# A nanobody against the Csa3 Rossmann-like domain

The starting design is a nanobody that rests all three of its binding loops, the CDRs, on one face of its target, a Csa3 CRISPR-associated Rossmann-like domain-containing protein from Sulfolobaceae.

Target sequence: MKVLVLSLGFTVEYLVRIISTRGTSDVEKIIIFTSFGEDPLSRKRAEDTINYAKDYLSKAGLNYEIKALDISKSFLNVVLQIAETLKKYNEMEIYILGGMRLFALSLYYYGLVAKSLNKNVKVILYTEDMSLIGELPLTIPEKLKDEEIKILKVIENQKSLKDIAKSLNKSISTISKQMDSLEENKLVECQKIGNLKQCKITELGKILLQLEDKNV

Starting nanobody: QVQLVESGGGLVQAGDSLRVSCAGSGFPSRILGMGWFRQAPGKEREFVASILFVSDTHYADSVRGRFTISRDNAESMMYLQMNSLKPEDTAVYYCAASSSIPNDPEDPDAYAYWGQGTQVTVSS

Here is the predicted structure of the unmutated complex.
């Protein structure tokens, strides 16, 4: 059973859209983080959105917890507040919605830390117009080895293992082993088409190549 | 250090009014819920009233219409105005606070922070 983690801004329709689109059959609890300014207008808006969220979740028969983050504190203190709430859960999906940058960054940073500690976590990003951006990466790949740089440079658009091996003057078995490692690290994507394994560089692979290729 | 400090308890006659207050400090996060619980000798702690966020109030049936909970958002202060007091209201009154909006505000397990209590005694 999973925990869903969301941020709640001034507009609750994002909560309803995510819940209805994702479904809740495998969800044990929904954790909602919010924050608000001290002025009466900000507090009134927060109260209205919190009450609407409570009513929606209660009528849907969902377990929930709504917490306010103290965003007057440092960035890592805000992450600590998130961690204090989430530490007892091992399987979660974190939905980052538009709005406050501090929320987005703090939730994503928590996701990175939780993943590094082998928790089962996903971080999913939406834009303010509720377009799904997708799942954010939670692993930072290790430095590329010189041979991995050579392989990524040769792929261009898409290449078979046979063509990559030919271009680098290496055996197919050597390239296959190196490609398995690159694919495990999500730097390439491969699929079998007929008798040929076709591989292409991922966007993550392109980022590392840009940063680590000394001749760029 | 989190602290909740109750004040305003005392001895009163049946039918009198009394106001108790709770001052909170040192919270590591914002407080979204506050409540009053009471415990008479030999009995379990029972819910009295709660206020969630700004104005979402809940009352036990035994006090509804007689007690009023309120909160000063700026200073983490909470008040319980107790009117038409009865001998049955005699108890230690505890202030409680939560950094979450609980599913069940009447459940004492929903509150992470507790005061030491203030005695309210209503004589006949």
């Amino acid at each position: 059973m999973k925990v869903l983690v969301l941020s709640l801004g001034f507009t609750v329709e994002y909560l309803v859209r995510i819940i209805s689109t994702r479904g809740t059959s495998d969800v044990e609890k929904i954790i909602i983080f919010t924050s608000f300014g001290e002025d009466p207008l900000s507090r009134k808006r927060a109260e209205d959105t919190i009450n609407y969220a409570k009513d929606y979740l209660s009528k849907a028969g969902l377990n929930y917890e709504i917490k306010a983050l103290d965003i007057s504190k440092s960035f890592l203190n805000v992450v600590l507040q998130i961690a204090e709430t989430l530490k007892k859960y091992n399987e979660m999906e974190i939905y980052i919605l538009g709005g406050m940058r501090l929320f987005a960054l703090s939730l994503y940073y928590y996701g990175l830390v939780a993943k590094s500690l082998n928790k089962n976590v996903k971080v999913i990003l939406y834009t303010e117009d509720m377009s799904l951006i997708g799942e954010l990466p939670l692993t930072i790949p290790e430095k590329l080895k010189d041979e991995e740089i050579k392989i990524l440079k040769v792929i261009e658009n898409q290449k078979s293992l046979k063509d990559i091996a030919k271009s680098l003057n290496k055996s197919i078995s050597t390239i296959s082993k190196q490609m398995d490692s690159l694919e495990e690290n999500k730097l390439v994507e491969c699929q079998k088409i007929g008798n040929l394994k076709q591989c292409k560089i991922t966007e993550l692979g392109k980022i590392l190549l840009q940063l680590e290729d000394k001749n760029v | 250090q989190v602290q909740l400090v109750e004040s305003g308890g005392g001895l009163v006659q049946a039918g009198d009014s009394l106001r108790v207050s709770c001052a909170g400090s040192g919270f590591p996060s914002r407080i979204l819920g506050m409540g009053w619980f009471r415990q008479a000798p030999g009995k379990e702690r029972e819910f009295v009233a709660s206020i969630l966020f700004v104005s979402d109030t809940h009352y036990a049936d035994s006090v509804r219409g007689r007690f009023t909970i309120s909160r000063d958002n700026a200073e983490s202060m909470m008040y319980l105005q107790m009117n038409s007091l009865k001998p049955e209201d005699t108890a230690v009154y505890y202030c409680a606070a939560s950094s979450s909006i609980p599913n069940d505000p009447e459940d004492p397990d929903a509150y992470a922070y507790w005061g030491q209590g203030t005695q309210v005694t209503v004589s006949s």

Residues are numbered sequentially along each chain, without an antibody numbering scheme. All structures here are models, and every outcome rests on a predicted interface score rather than a measured affinity.

In CDR1, the binder's Arg30 forms a salt bridge with target Glu38, while Leu32 lies against target Phe36 and the strand from Ile66 to Ala68. In CDR2, Phe53 sits between Phe36 and the target helix carrying Ala46, Glu47 and Ile50, and Asp56 pairs with target Lys54. CDR3 follows the strand, where binder Ile101 and target Ile66 share a backbone hydrogen bond.

Each round mutates the reference, meaning the best design so far, and is judged against it. Only mutations that improve on the reference are kept.

## CDR3 and CDR1 along the target strand

What happens with P102T? The modelled interaction gets much stronger. The binder's Pro102 only grazes target Tyr64, whereas threonine packs against Glu65. Removing the proline ring also frees the backbone, which may help CDR3 settle along the strand. P102T joins the reference.

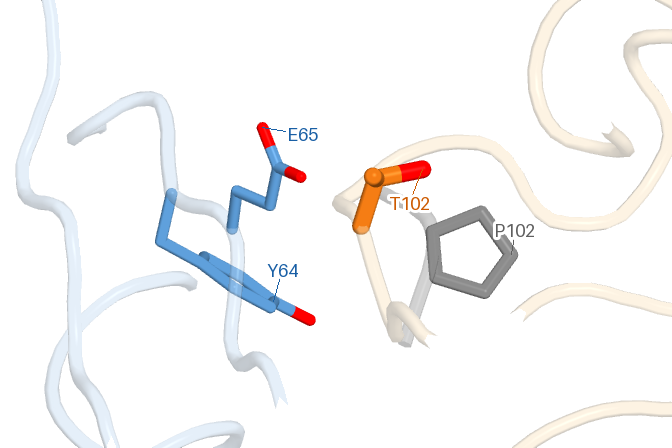
P102T beside target Tyr64 and Glu65, with the old side chain gray, the new one orange and target residues blue. Each close-up shows one of several predicted models, with close polar atoms joined by dashes; only those that persist from model to model count as bonds in the text.

How does L32K fare? Predicted binding is far weaker. The binder's Leu32 fits against target Phe36, Ile66, Lys67 and Ala68, but with lysine the model cannot place the nanobody reliably. A charge is probably hard to accommodate in this largely nonpolar patch, especially beside another lysine.

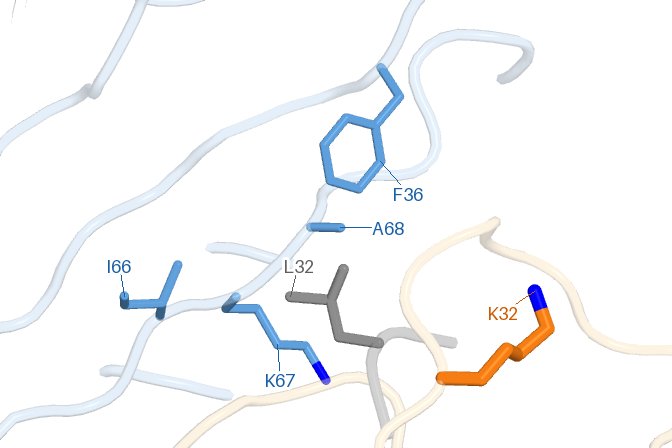
L32K with target Phe36, Ile66, Lys67 and Ala68.

And L32F together with L52T? The pair ranks lower. Phenylalanine keeps the contacts of the binder's Leu32 and adds target Thr34 and Ile50, while Thr52 gives up a faint contact with target Lys54. Binder Ser55 also loses its hydrogen bonds to target Glu47. The larger ring may displace CDR2, though either mutation could be responsible.

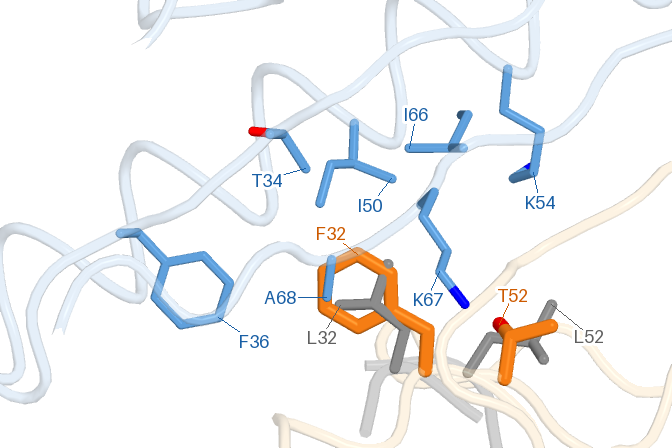
L32F and L52T with target Thr34, Phe36, Ile50, Lys54 and Ile66 to Ala68.

What do L52M and S100L do? Computed binding goes down sharply. The binder's Met52, like the leucine before it, only brushes target Lys54. Leu100 packs against target Glu65 and Lys67 but cannot make serine's side-chain hydrogen bond to Glu65, a plausible cost that this pair does not isolate.

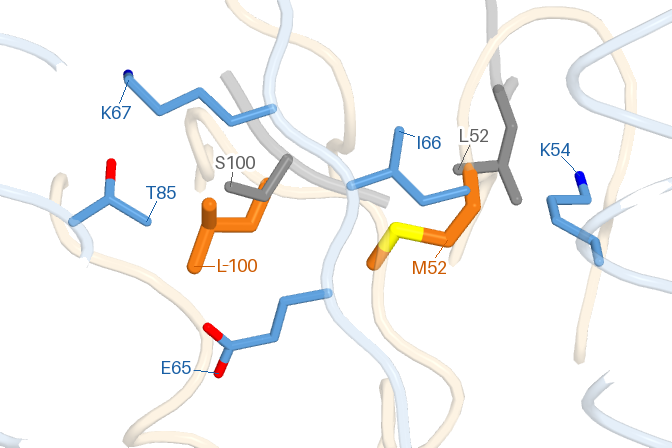
S100L and L52M with target Lys54, Glu65, Ile66 and Lys67.

## CDR2 on the helix, and neighboring loops

Where does P28D with V54K rank? It is about level with the reference, which stays in place. The binder's Pro28 hardly meets the target, and aspartate brings a like charge near target Asp70. Lysine at binder position 54 loses valine's packing on target Glu47 and finds no lasting partner. Both changes look unfavorable, so the contacts do not explain the tie.

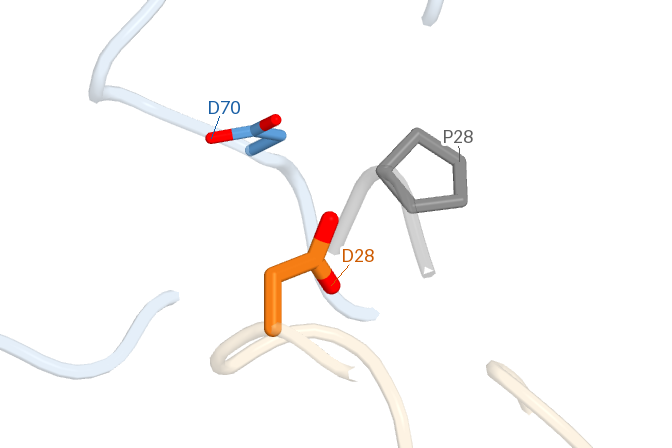
P28D near target Asp70, with the old binder laid onto the new pose.

What comes of F53W and S99R? The design is inferior by the score. Tryptophan keeps the contacts of the binder's Phe53 with target Phe36, Arg43, Ala46 and Glu47, but misses Ile50. Binder Ser99 hydrogen-bonds to target Lys67 and, backbone to backbone, to Ala68. Arginine loses both bonds and puts a positive charge beside Lys67. Poorer fit, repulsion or both could account for the drop.

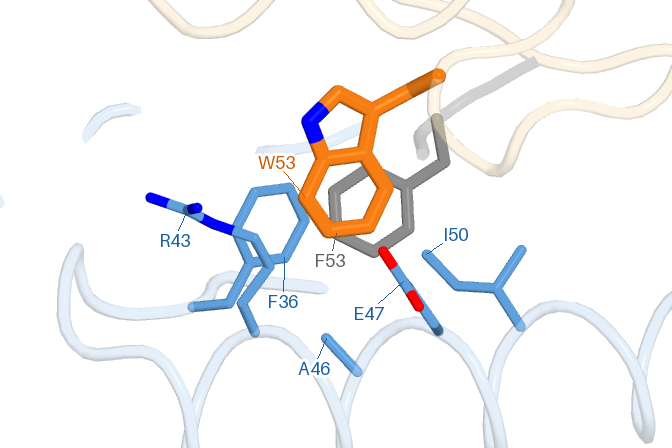
F53W among target Phe36, Arg43, Ala46, Glu47 and Ile50.

How about V54N alone? Predicted binding is essentially unchanged, and valine stays. The binder's Asn54 trades packing on target Glu47 for packing and a hydrogen bond with Asn51. Meanwhile, binder Leu32 and Phe53 lose some contacts, so gains and losses may cancel.

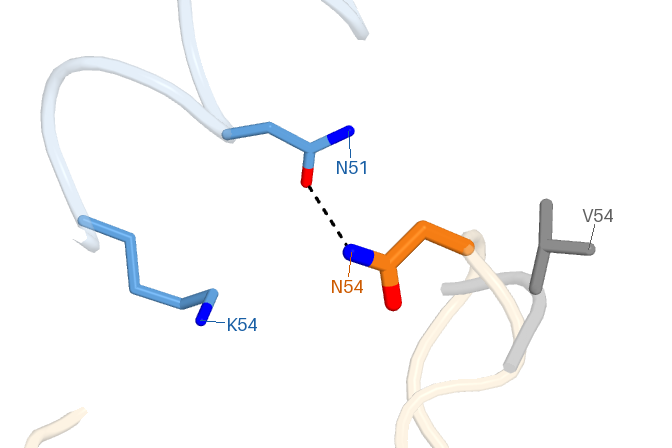
V54N near target Asn51 and Lys54, with the old binder laid onto the new pose.

## CDR1 and CDR3 contacts on either side of CDR2

What is the effect of R30T with L52D? Computed binding goes up. The binder's Arg30 gives up its salt bridge to target Glu38 and its hydrogen bond to the Phe36 backbone, and threonine packs on Ala68, Leu69 and Asp70. Binder Asp52 turns a glancing contact with target Lys54 into a salt bridge, while binder Val54 gains packing on Ile50, Asn51 and Lys54. The new charge pair is an attractive explanation, although neither mutation is tested alone. Both enter the reference.

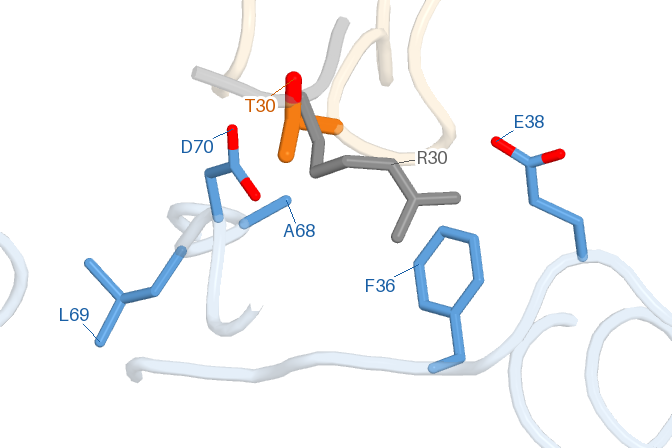
R30T with target Phe36, Glu38, Ala68, Leu69 and Asp70.

How do P28T and S99T compare? Together they are superior by the score, and both are carried forward. The binder's Thr28 just reaches target Glu38, where proline has no consistent contact. Thr99 keeps serine's hydrogen bonds to target Lys67 and Ala68 and its packing on Lys67. The contacts offer little explanation, though a branched threonine might steady the backbone pairing.

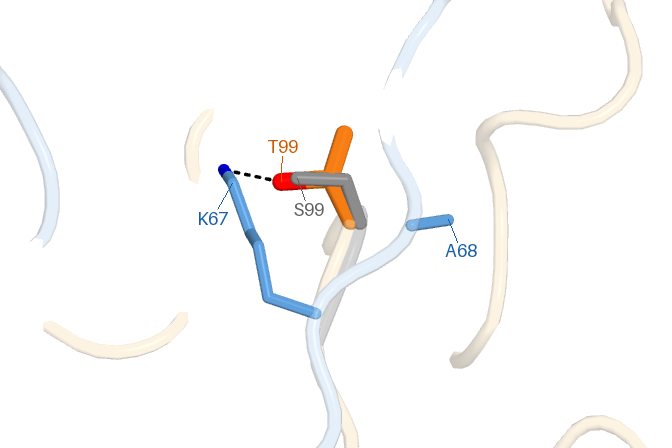
S99T beside target Lys67 and Ala68.

## Around target Lys54 and Ile50

What follows from D52S and V54G? The modelled interaction gets much weaker. The binder's Ser52 cannot keep the salt bridge to target Lys54, and glycine strips away valine's packing on Glu47, Ile50, Asn51 and Lys54. Binder Phe53 also loses touch with target Ala46 and Ile50, suggesting that CDR2 as a whole loosens from the helix.

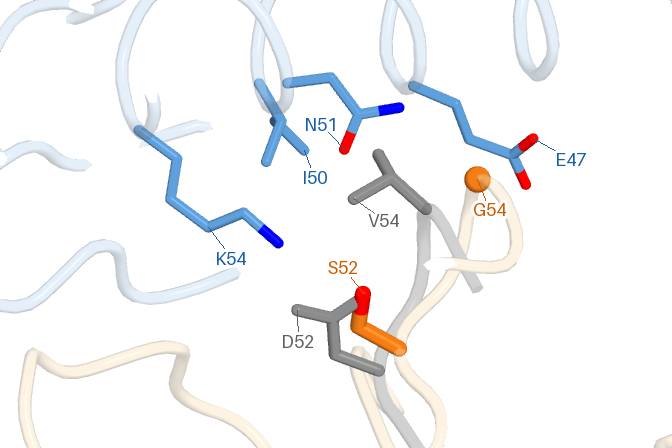
V54G and D52S with target Glu47, Ile50, Asn51 and Lys54.

How does V54N do alongside T28S? This design ranks lower. The binder's Ser28 loses threonine's light touch on target Glu38. Asn54 again hydrogen-bonds to target Asn51, but now replaces a valine that packs broadly across the helix. That may be why the earlier tie is not repeated, though T28S could also contribute.

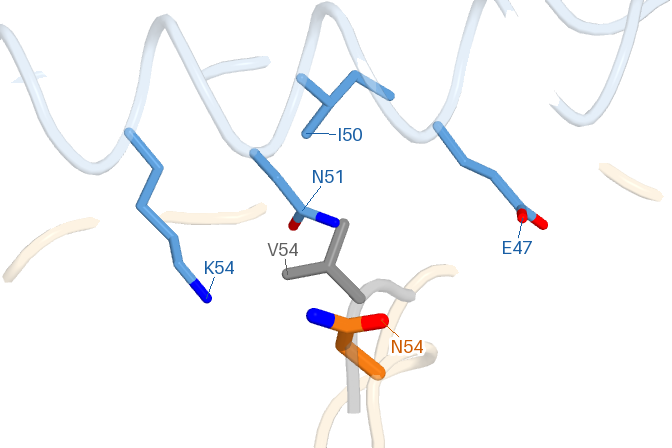
V54N with target Glu47, Ile50, Asn51 and Lys54.

What does I101W bring? Computed binding falls steeply. Tryptophan keeps the backbone hydrogen bond of the binder's Ile101 to target Ile66 but loses its packing on Lys54. Binder Phe53 also comes away from target Phe36, Arg43 and Ala46. The large ring probably fits poorly between helix and strand, disturbing the neighboring loop.

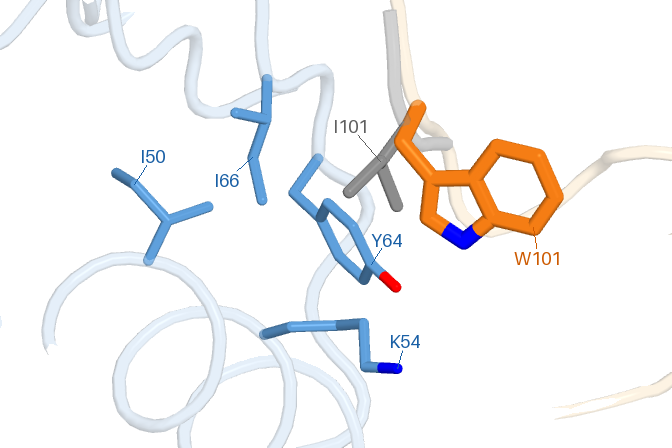
I101W with target Ile50, Lys54, Tyr64 and Ile66.

And F53P? Predicted binding is much weaker. The binder's Phe53 spans target Phe36, Arg43, Ala46, Glu47 and Ile50, while proline only skims Glu47. Neighboring Val54 loses its packing on target Ile50 and Lys54. Proline likely leaves the aromatic site empty and may also bend CDR2.

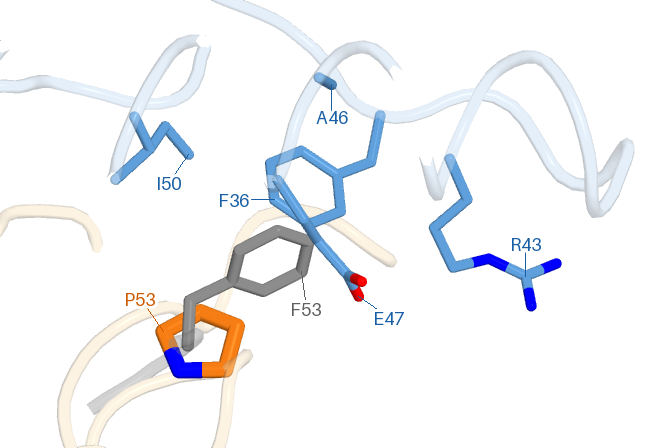
F53P with target Phe36, Arg43, Ala46, Glu47 and Ile50.

## Beside target Glu38 and Glu65

Where do S29L and S100Y leave the design? It ranks far lower. The binder's Ser29 hydrogen-bonds to target Glu38 and the Phe36 backbone, whereas leucine only packs against them. Tyr100 lies on target Glu65 and Lys67 without serine's hydrogen bond to Glu65. At both positions, packing seems a poor substitute for a well-placed hydroxyl, but their separate effects are unknown.

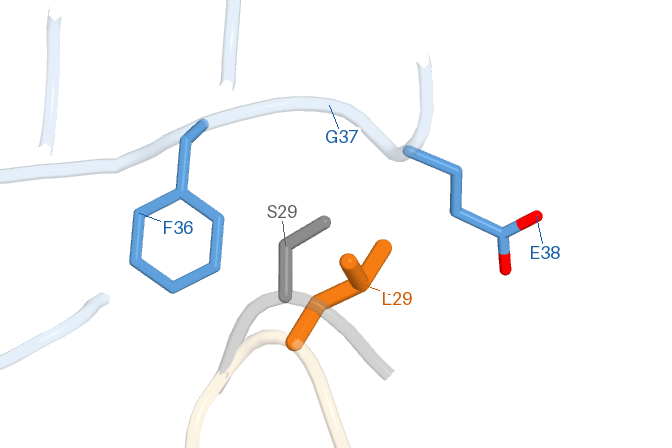
S29L beside target Phe36, Gly37 and Glu38.

What happens when S100W is combined with I101D? The result is greatly inferior by the score. No dependable binding pose emerges, so the new contacts are unknown. Tryptophan replaces the binder serine that bonds to target Glu65, and aspartate puts a charge where isoleucine packs on target Lys54. Either could upset the pairing of CDR3 with the strand.

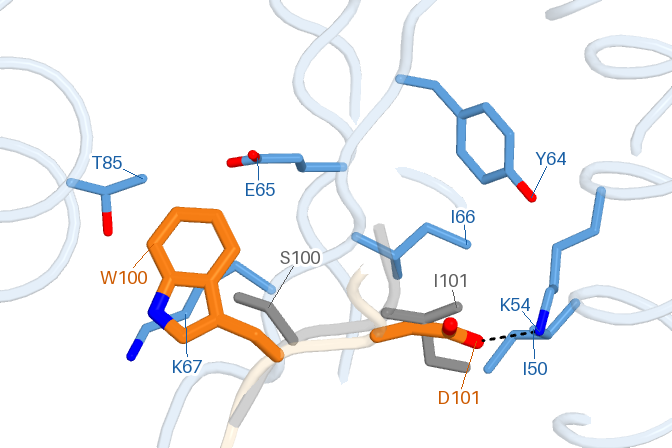
I101D and S100W with target Ile50, Lys54 and Tyr64 to Lys67.

## What the target wants from a binder

The best design carries P28T, R30T, L52D, S99T and P102T. It ranks far above the start, and its interface is predicted with confidence.

Final nanobody: QVQLVESGGGLVQAGDSLRVSCAGSGFTSTILGMGWFRQAPGKEREFVASIDFVSDTHYADSVRGRFTISRDNAESMMYLQMNSLKPEDTAVYYCAASTSITNDPEDPDAYAYWGQGTQVTVSS

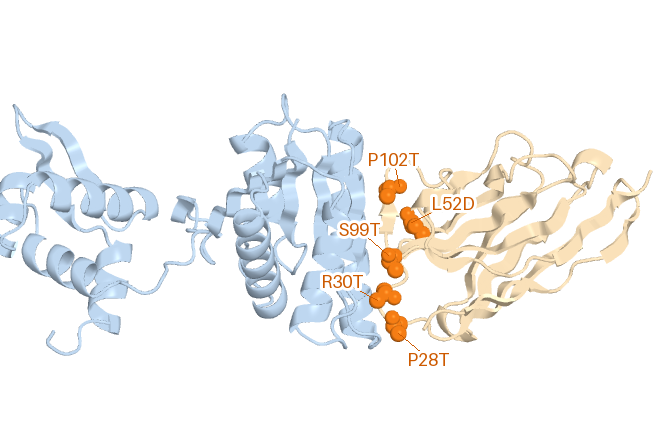
The whole final complex, target pale blue and binder pale orange, with side chains that differ from the start as orange spheres.

The predictions favor a nonpolar core at binder positions 32, 53 and 101: leucine against target Phe36 and the strand, phenylalanine between Phe36 and the helix, and isoleucine against Lys54. Beside these, the binder's Val54 covers the helix, and Asp52 and Asp56 both pair with target Lys54.

Around that core, the models favor small hydroxyl side chains. Binder Ser29 bonds to target Glu38, Thr30 rests on Asp70, Thr99 bonds to Lys67, and Ser100 and Thr102 meet Glu65. Backbone hydrogen bonds from binder positions 99 and 101 hold CDR3 to the strand.

The clearest things to avoid, by these predictions, are lysine at binder position 32, proline at 53 and tryptophan at 101. Paired mutations also caution against bulk at 29 or 100, arginine at 99, larger rings at 32 or 53, and stripping the side chains at 52 and 54.